# Antibody Fv changes against molybdopterin synthase sulfur carrier subunit

Target, molybdopterin synthase sulfur carrier subunit: MIRVLLFAHLKEQLNRSELTIEREKMTVKDLKEELEKTYLLSQAASLMIAVNEEFVTDQEVIRAGDVVALIPPVSGG

Starting Fv, numbered sequentially along each chain: VH: EVQLVQSGAEVKKPGSSVKVSCKASGYNFTRYELHWVRQAPGQGLEWIGYIIPLFGITKYAQKFQGRVTLTSDKSTSTAYMELSSLRSEDTAVYYCARFGITTSSFPVWGQGTTVTVSS VL: DIQMTQSPSSLSASVGDRVTITCRASEHDDVEVSWYQQKPGKVPKLLIYNTDSLQEGVPSRFSGSGSGTDFTLTISSLQPEDVATYYCQHGVYLPATFGQGTRLEIK

Co-folded model of the target and the binder:
């Protein structure tokens, strides 16, 4: 299970504080594509992603047990 | 242990510039927001801006836009704050602090760098 | 930008007293607040994050509470070493901002 934490307007847009993705692994890029297609987040590609408190690039791999934070590009929180 | 160690005190004249360094250790330097905060004598804490070294992203408080530049050197795990066109009102202790994303707080602070601007 | 307003700006209390410091955010109903202690000549020290979570190593006499725009820091039984200036802070929305501080003294 991969936990995805939602902040600010994303929390309101999806009416929840987090998502659970039932996959053993995926890239950050795969996550952004799933957010865009499945959850209809039209600007998911522009999000900054943190995995276990650390910012990561699109090529990095997310694994089951990881906690992922979606960070809008305009705010630091 | 996460540590932030800053450069020493500076005495500057009005109109000049100062560059304060903040050397990080004990964590993945490029993967965290590093913020700068100052405190004038007898005053409160004032946010200046941040840098995310991994992406080269900076953000500045409006008050400092155009006078402050935040940079980093990944090879030395060191961040820099340069403040130009100094005024007496810029006399303060300048801190770097590491931001915690999920806590939206600053658990680790540098020791502070005193910058004095006087004629 | 969100402004954080603390009250009182200063107070004196006796050892053993219950002390309450408040902080109000100028806007947004869904703000989380952090609290810092700063002793003279020292760097700020994080006490409370996410409104009510105690930072590791901080005495349990410190607690935080609040919701919406109104937040409090409580010291259940004031100790001599608690003489300091206390700051609230938010960082969830827009640039992080700090309250103006509350100076606490022992009477």
């Amino acid at each position: 299970m991969i936990r995805v934490l939602l902040f600010a307007h994303l929390k309101e847009q999806l009416n929840r504080s987090e998502l659970t993705i039932e996959r053993e692994k995926m890239t950050v890029k795969d996550l952004k594509e799933e957010l865009e297609k499945t959850y209809l987040l039209s600007q998911a590609a522009s999000l900054m992603i943190a995995v276990n408190e650390e910012f990561v690039t699109d090529q990095e791999v997310i694994r089951a047990g990881d906690v992922v934070a979606l960070i809008p590009p305009v705010s630091g929180g | 242990e996460v540590q932030l160690v800053q450069s020493g005190a500076e005495v500057k004249k009005p109109g000049s510039s100062v560059k304060v360094s903040c050397k990080a250790s004990g964590y993945n330097f490029t993967r965290y927001e590093l913020h700068w905060v100052r405190q004038a004598p007898g005053q409160g804490l004032e946010w200046i801006g941040y840098i995310i070294p991994l992406f080269g992203i900076t953000k500045y408080a409006q008050k400092f836009q155009g006078r402050v530049t935040l940079t980093s050197d990944k090879s030395t795990s060191t961040a820099y704050m340069e403040l130009s066109s100094l005024r007496s009102e810029d006399t303060a202790v300048y801190y770097c602090a590491r931001f915690g994303i999920t806590t939206s707080s600053f658990p680790v602070w540098g020791q502070g760098t005193t910058v004095t601007v006087s004629s | 930008d969100i402004q954080m307003t603390q009250s009182p700006s200063s107070l004196s209390a006796s050892v053993g007293d219950r002390v309450t410091i408040t902080c109000r955010a100028s806007e947004h109903d869904d703000v989380e607040v952090s609290w810092y202690q700063q002793k003279p000549g020292k760097v700020p020290k994080l006490l409370i994050y996410n409104t009510d979570s105690l930072q590791e190593g901080v005495p349990s006499r410190f607690s935080g509470s609040g919701s919406g725009t109104d937040f409090t820091l409580t010291i259940s039984s004031l100790q001599p070493e608690d003489v300091a200036t206390y700051y609230c802070q938010h960082g969830v929305y827009l640039p992080a901002t700090f309250g103006q501080g509350t100076r606490l003294e022992i009477k």

All structures and binding outcomes here come from computation, not experiment.

## Heavy-chain p.Glu33Ser and p.Ile101Val

Heavy-chain Glu33 rests against target Phe55, while Ile101 contacts target Phe55 and Ile71 and makes a backbone hydrogen bond to Glu53. Computed binding goes up, and both changes are kept.

Ser33 only grazes target Phe55; Val101 keeps the bond and meets target Ala50 and Phe55. Removing a charge beside an aromatic ring may help, though this mutant cannot separate the changes.

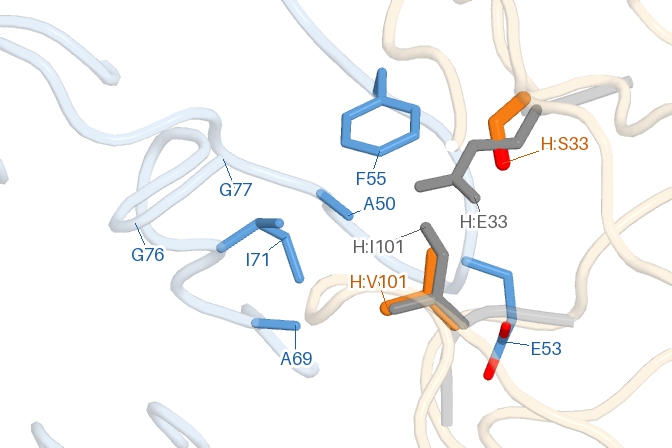
Heavy-chain p.Ile101Val and p.Glu33Ser, old side chains gray and new orange, with target Ala50, Glu53, Phe55 and Ile71 in blue. Throughout, dashed lines are the polar contacts of just the one model drawn; some don't hold up in repeat predictions, and the text doesn't count them.

## Heavy-chain p.Ile52Tyr and p.Phe55Met

Both original CDR-H2 residues contact target Met48 and Phe55, and heavy-chain Phe55 also reaches target Val56 and Thr57. The mutant is expected to be a far weaker binder and is dropped. No reliable pose emerges, so contacts cannot explain why.

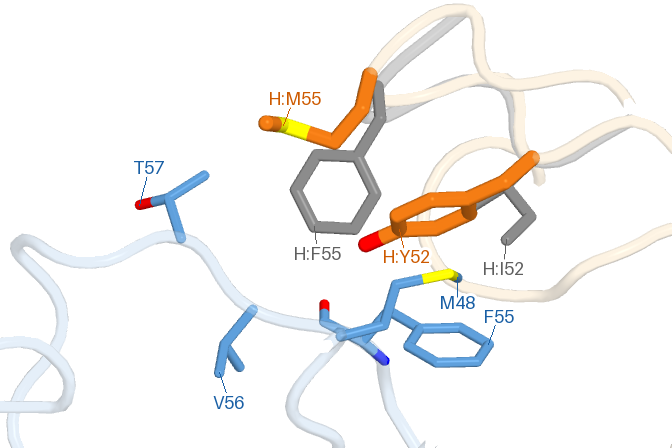
Heavy-chain p.Ile52Tyr and p.Phe55Met with target Met48, Phe55, Val56 and Thr57.

## Heavy-chain p.Arg31Gly, p.Phe55Leu and p.Gly100Glu

Heavy-chain Arg31 forms salt bridges with target Glu54 and Glu60, heavy-chain Phe55 covers the patch around target Met48, and Gly100 brushes target Glu53. Computed binding goes down; nothing is kept.

The pose shifts. Gly31 retains a backbone bond to target Phe55 but no salt bridges, Leu55 loses target Met48 and Val56, and Glu100 sits near target Glu53. Making the binder more negative probably suits this acidic surface poorly.

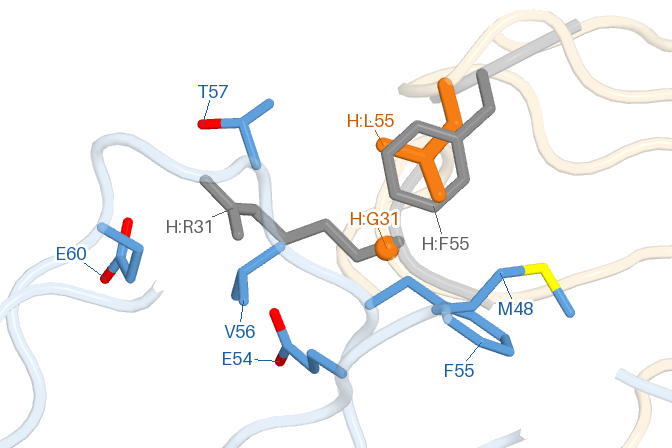
Heavy-chain p.Arg31Gly and p.Phe55Leu with target Met48, Glu54, Phe55 and Glu60.

## Heavy-chain p.Tyr50Ile and p.Phe55Pro, light-chain p.Tyr93Phe

Heavy-chain Tyr50 skims target Met48 and Val74, heavy-chain Phe55 covers the target's Met48 patch, and light-chain Tyr93 contacts target Phe55 and Ile71. The set is predicted to diminish binding sharply and is discarded.

Phe93 preserves its contacts, but Ile50 and Pro55 make none that last, and heavy-chain Leu54 loses target Phe55 and Val56. Disrupted CDR-H2 packing is the likely cost.

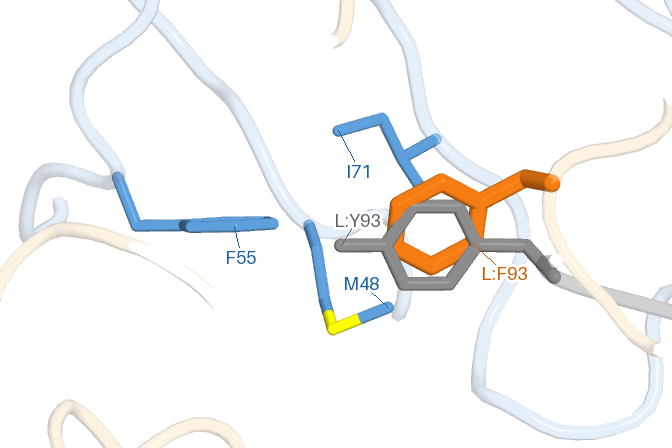
Light-chain p.Tyr93Phe with target Met48, Phe55 and Ile71.

## Heavy-chain p.Leu54Asn and p.Thr102Tyr, light-chain p.Asp30His

Heavy-chain Leu54 lies along target Phe55, Val56 and Thr57, Thr102 hydrogen-bonds to target Glu53, and light-chain Asp30 grazes target Lys11. Computed binding goes down steeply, so the best design so far stands.

Tyr102 spreads onto target Leu5, Asn52, Val67 and Ala69, and His30 bonds to target Glu12. However, Asn54 disengages, and heavy-chain Phe55 and Ile57 lose target Met48. The gains apparently cannot replace that hydrophobic packing.

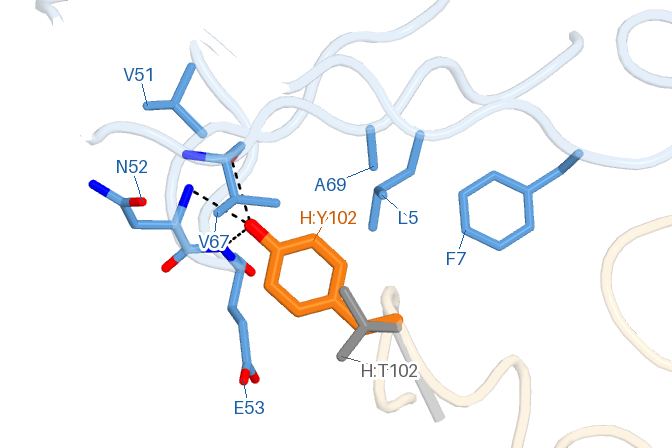
Heavy-chain p.Thr102Tyr with target Leu5, Asn52, Glu53, Val67 and Ala69.

## Heavy-chain p.Ser33Ala and p.Ile57Gly, light-chain p.Tyr93Phe

Heavy-chain Ser33 brushes target Phe55, Ile57 touches target Met48, and light-chain Tyr93 meets target Phe55 and Ile71. Computed binding is about level, and the changes are not kept.

Ala33 stays marginal, Gly57 loses contact, and Phe93 moves to target Pro72. The Ile57 contact therefore seems dispensable.

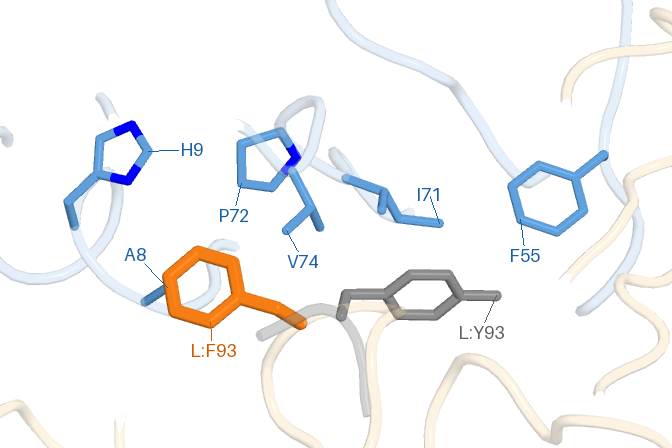
Light-chain p.Tyr93Phe with target Phe55, Ile71 and Pro72.

## Heavy-chain p.Tyr32Asp and p.Phe55Leu

Heavy-chain Tyr32 leans on target Glu53 and Glu54, hydrogen-bonding to the latter, while heavy-chain Phe55 covers the target's Met48 patch. A weaker binder is expected, and the pair is dropped.

Asp32 loses both glutamate contacts, whereas Leu55 keeps most of its packing. An acid is probably a poor partner for these target carboxylates.

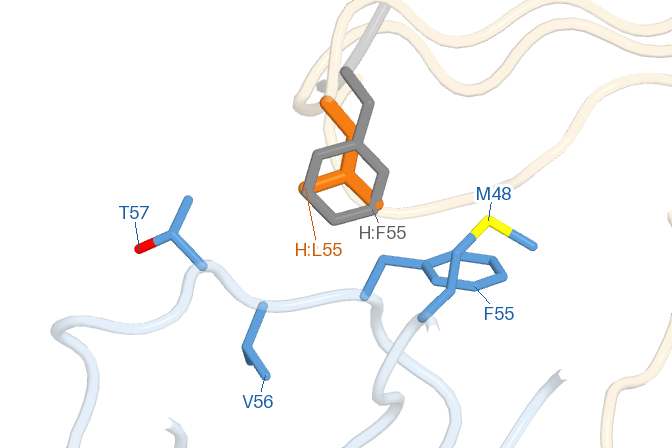
Heavy-chain p.Phe55Leu with target Met48, Phe55, Val56 and Thr57.

## Light-chain p.Tyr93Gly and p.Pro95Met

In CDR-L3, Tyr93 sits against target Phe55 and Ile71, while Pro95 has no lasting contact. The pair is predicted to boost binding and joins the best design so far.

Neither new residue holds the target, but light-chain Leu94 takes over target Phe55 and Ile71. Adding glycine and removing proline may let the loop settle into a better fit.

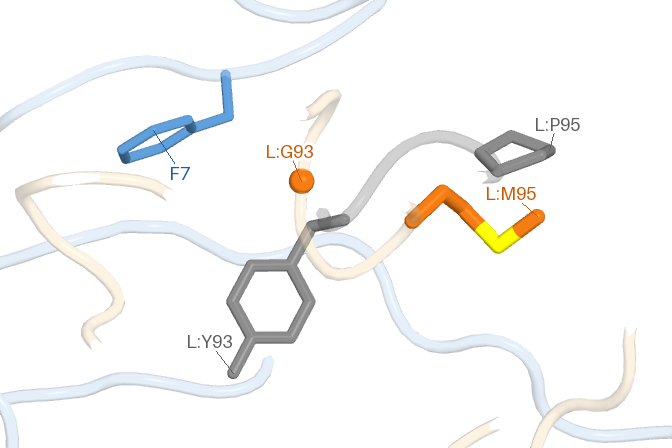
Light-chain p.Tyr93Gly and p.Pro95Met with target Phe7, the old binder overlaid on the new pose.

## Heavy-chain p.Tyr32Val, p.Phe55Ile and p.Thr102Gln

Heavy-chain Tyr32 and Thr102 hydrogen-bond to target Glu54 and Glu53 respectively, and heavy-chain Phe55 contacts target Met48 and Phe55. Computed binding goes down, and the mutant is set aside.

Val32 hardly reaches the target, Ile55 keeps only target Met48, and Gln102 gains target Val67 but loses the side-chain bond. Heavy-chain Arg31 also loses its salt bridge to target Glu54. Any of these losses could contribute.

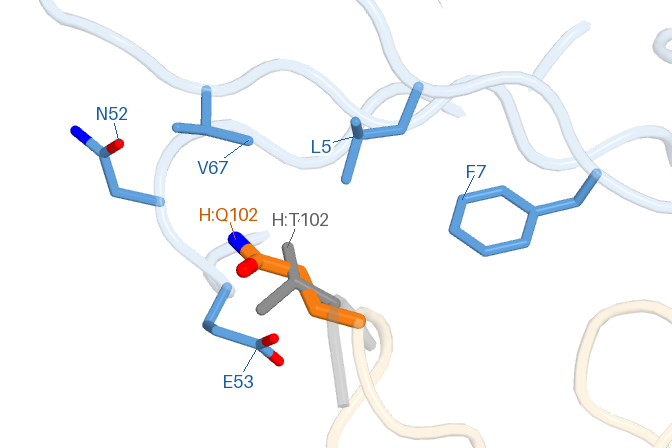
Heavy-chain p.Thr102Gln with target Leu5, Glu53 and Val67.

## Heavy-chain p.Thr58Ile and p.Val101Ile

Heavy-chain Thr58 skims target Gly77; Val101 contacts target Phe55 and Ile71 and bonds through its backbone to Glu53. Predicted binding hardly moves, so neither change is adopted.

Ile58 makes no stable contact, and Ile101 reproduces valine's. Either branched side chain appears to fit at 101, hinting that the first mutant's gain owes more to position 33.

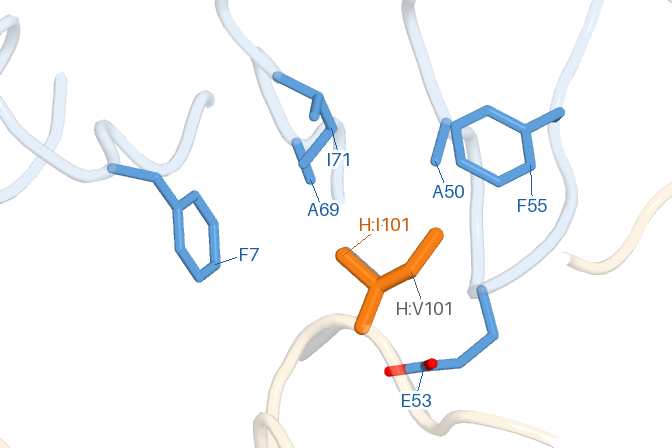
Heavy-chain p.Val101Ile with target Glu53, Phe55 and Ile71.

## Heavy-chain p.Ile52Leu, p.Thr58Ala and p.Lys59Arg

Heavy-chain Ile52 meets target Met48 and Phe55, Thr58 brushes target Gly77, and Lys59 rests on target Val74. Computed binding stays about the same; the changes are left out.

Leu52 keeps only target Phe55, Ala58 sits clear, and Arg59 merely grazes target Val74. The lost contacts seem to contribute little.

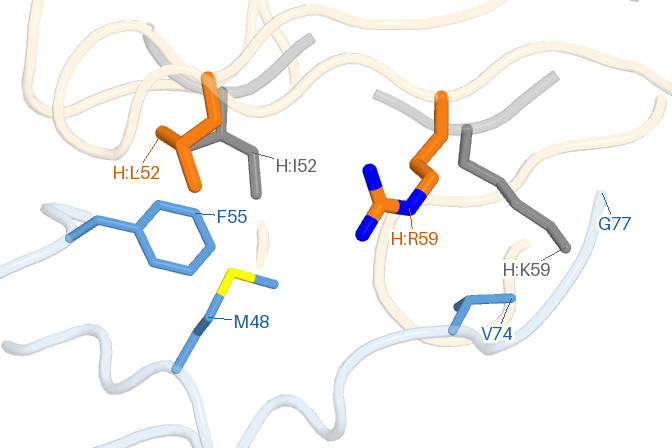
Heavy-chain p.Ile52Leu and p.Lys59Arg with target Met48, Phe55 and Val74.

## Heavy-chain p.Phe55Ala, light-chain p.Leu94Phe

Heavy-chain Phe55 contacts target Met48 and Phe55, and light-chain Leu94 contacts target Phe55 and Ile71. This mutant is expected to be a much weaker binder and is discarded.

Ala55 reaches only target Met48, while Phe94 keeps leucine's partners. Lost hydrophobic bulk at 55, crowding at 94, or both could be responsible.

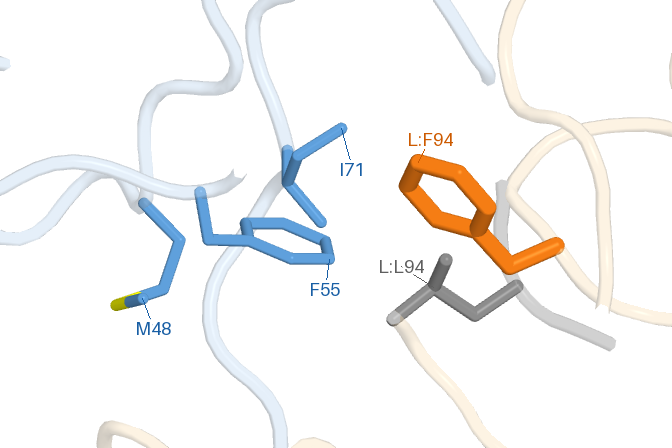
Light-chain p.Leu94Phe with target Met48, Phe55 and Ile71.

## Heavy-chain p.Phe55Leu and p.Ile57Ala

Both original residues touch target Met48, and heavy-chain Phe55 also meets target Phe55. Computed binding is essentially unchanged, and the best design so far stays.

Leu55 holds both partners, while Ala57 scarcely reaches target Met48. Leucine seems adequate here, suggesting that the earlier Leu55 mutants suffer mainly from their other changes.

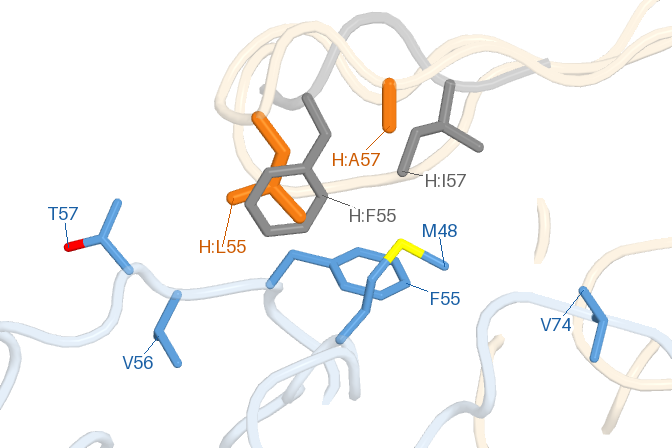
Heavy-chain p.Phe55Leu and p.Ile57Ala with target Met48 and Phe55.

## Heavy-chain p.Phe55Pro, light-chain p.Asp30His

Heavy-chain Phe55 lies against target Met48 and Phe55, and light-chain Asp30 brushes target Lys11. The pair is predicted to diminish binding greatly and is dropped.

His30 gains target Ala8 and Glu12, but Pro55 disengages, and heavy-chain Ile52 and Leu54 each lose a contact. As before, proline probably distorts CDR-H2.

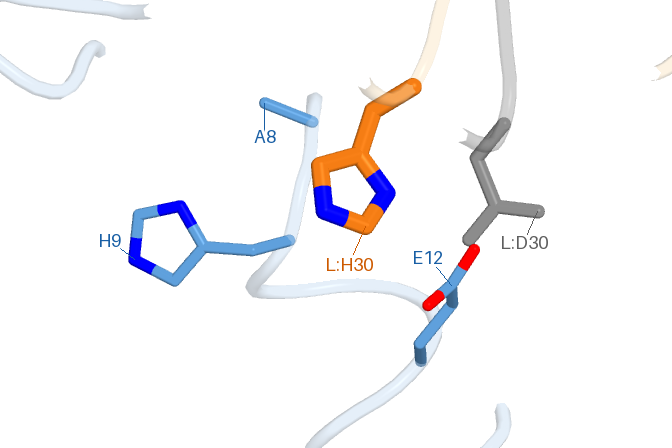
Light-chain p.Asp30His with target Ala8, His9 and Glu12, the old binder overlaid on the new pose.

## Heavy-chain p.Thr58Ile, light-chain p.Val92Tyr and p.Met95Leu

Heavy-chain Thr58 grazes target Gly77, light-chain Val92 grazes target Ala8, and Met95 has no stable partner. Computed binding goes up, and all three changes carry forward.

Tyr92 rests on target Ala8 and hydrogen-bonds to the backbone of target His9, while Leu95 reaches target Val74. Ile58 holds nothing, so the light-chain pair likely supplies the gain by widening the interface.

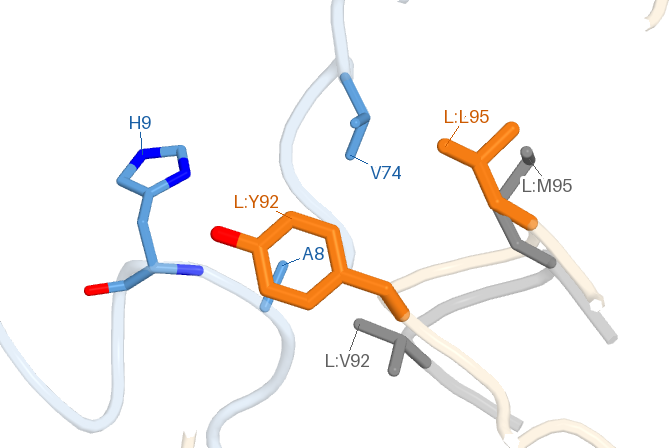
Light-chain p.Val92Tyr and p.Met95Leu with target Ala8, His9 and Val74.

## Heavy-chain p.Tyr32His, light-chain p.Gly93Phe

Heavy-chain Tyr32 leans on target Glu53 and Glu54, and light-chain Gly93 skims target Ala8 and Ile71. A comparable binder is expected; neither change is kept.

His32 still engages both glutamates. Phe93 spreads across target Phe7 to Leu10, Ile71, Pro72 and Val74. This may be offset by light-chain Tyr92 losing its hydrogen bond and light-chain Asp30 approaching target Glu12.

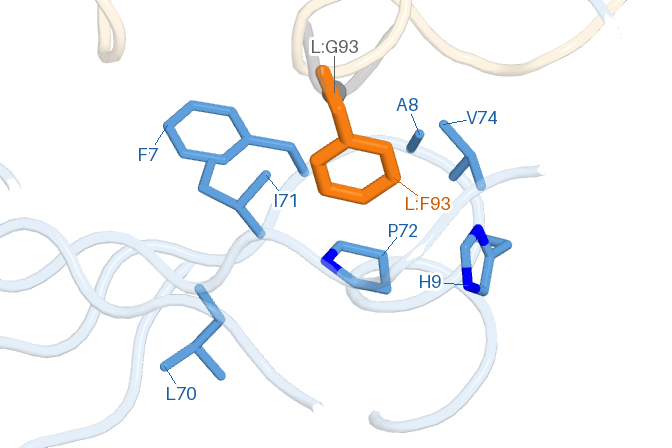
Light-chain p.Gly93Phe with target Phe7, Ala8, His9, Ile71, Pro72 and Val74.

## Heavy-chain p.Phe55Asn, light-chain p.Gly93Lys

Heavy-chain Phe55 covers target Met48, Phe55 and Val56, while light-chain Gly93 just reaches target Ala8 and Ile71. Computed binding goes down sharply, and the mutant is discarded.

Asn55 only brushes target Met48. Lys93 finds target Pro72 and Val74, but light-chain Tyr92 loses its hydrogen bond. A small polar residue at 55 probably serves the hydrophobic patch poorly.

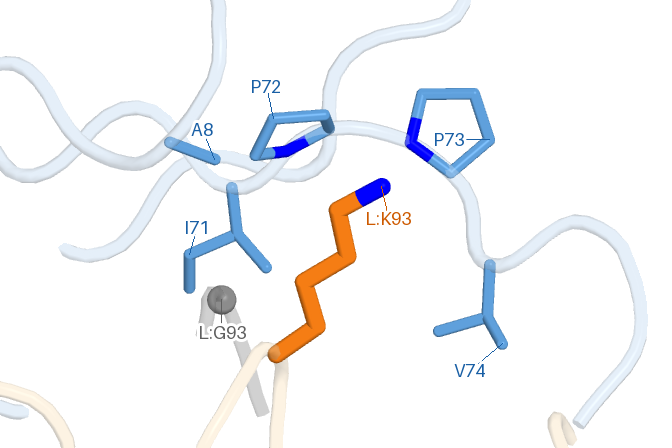
Light-chain p.Gly93Lys with target Ala8, Ile71, Pro72 and Val74.

## Heavy-chain p.Val101Ile, light-chain p.Asp29Tyr and p.Leu95Val

Heavy-chain Val101 engages target Glu53, Phe55 and Ile71, light-chain Asp29 has no lasting contact, and Leu95 touches target Val74. Predicted binding holds roughly steady, and the changes are not adopted.

Ile101 adds target Phe7, Tyr29 stays clear, and Val95 nearly loses target Val74. A small gain and loss may cancel.

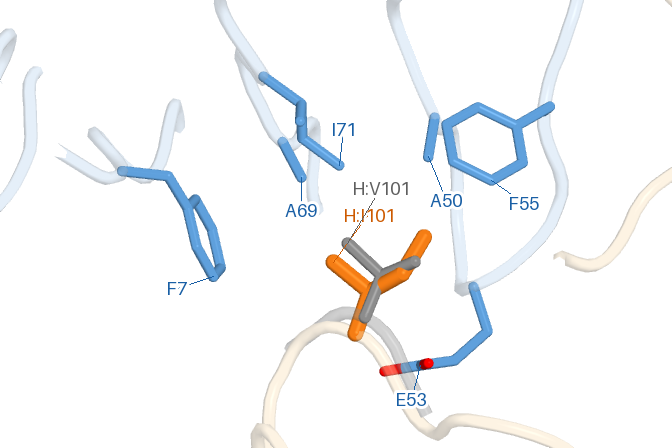
Heavy-chain p.Val101Ile with target Phe7, Glu53, Phe55 and Ile71.

## The final design and what the target wants

The overall best carries heavy-chain p.Glu33Ser, p.Thr58Ile and p.Ile101Val with light-chain p.Val92Tyr, p.Tyr93Gly and p.Pro95Leu. Its interface is modelled confidently, and it is expected to be a far stronger binder than the start.

Final sequence: VH: EVQLVQSGAEVKKPGSSVKVSCKASGYNFTRYSLHWVRQAPGQGLEWIGYIIPLFGIIKYAQKFQGRVTLTSDKSTSTAYMELSSLRSEDTAVYYCARFGVTTSSFPVWGQGTTVTVSS VL: DIQMTQSPSSLSASVGDRVTITCRASEHDDVEVSWYQQKPGKVPKLLIYNTDSLQEGVPSRFSGSGSGTDFTLTISSLQPEDVATYYCQHGYGLLATFGQGTRLEIK

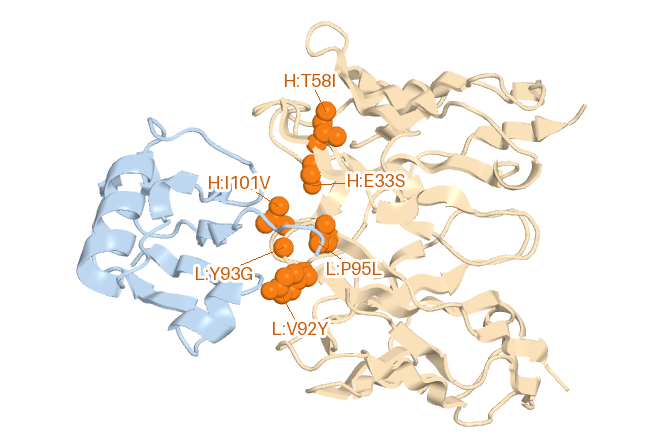
The final complex, target pale blue and binder pale orange, with side chains that differ from the start as orange spheres.

The predictions favor hydrophobic cover over target Met48, Phe55 and Ile71, supplied by heavy-chain Ile52, Leu54, Phe55 and Val101 and light-chain Leu94. Leucine appears acceptable at heavy-chain 52 or 55, as does isoleucine at 101. Mutants with proline, alanine or asparagine at heavy-chain 55, asparagine at 54, or Tyr52 with Met55 fare far worse, though none of these changes is tested alone.

Against target Glu53, Glu54 and Glu60, they favor a positive heavy-chain Arg31, a polar ring at 32 and hydrogen-bonding Thr102, with no added acids nearby. In the light chain, they favor Tyr92 reaching target Ala8 and His9 and Leu95 reaching target Val74, with glycine sufficient at 93. Extra contacts at the edge are not predicted to make up for disrupting the hydrophobic centre.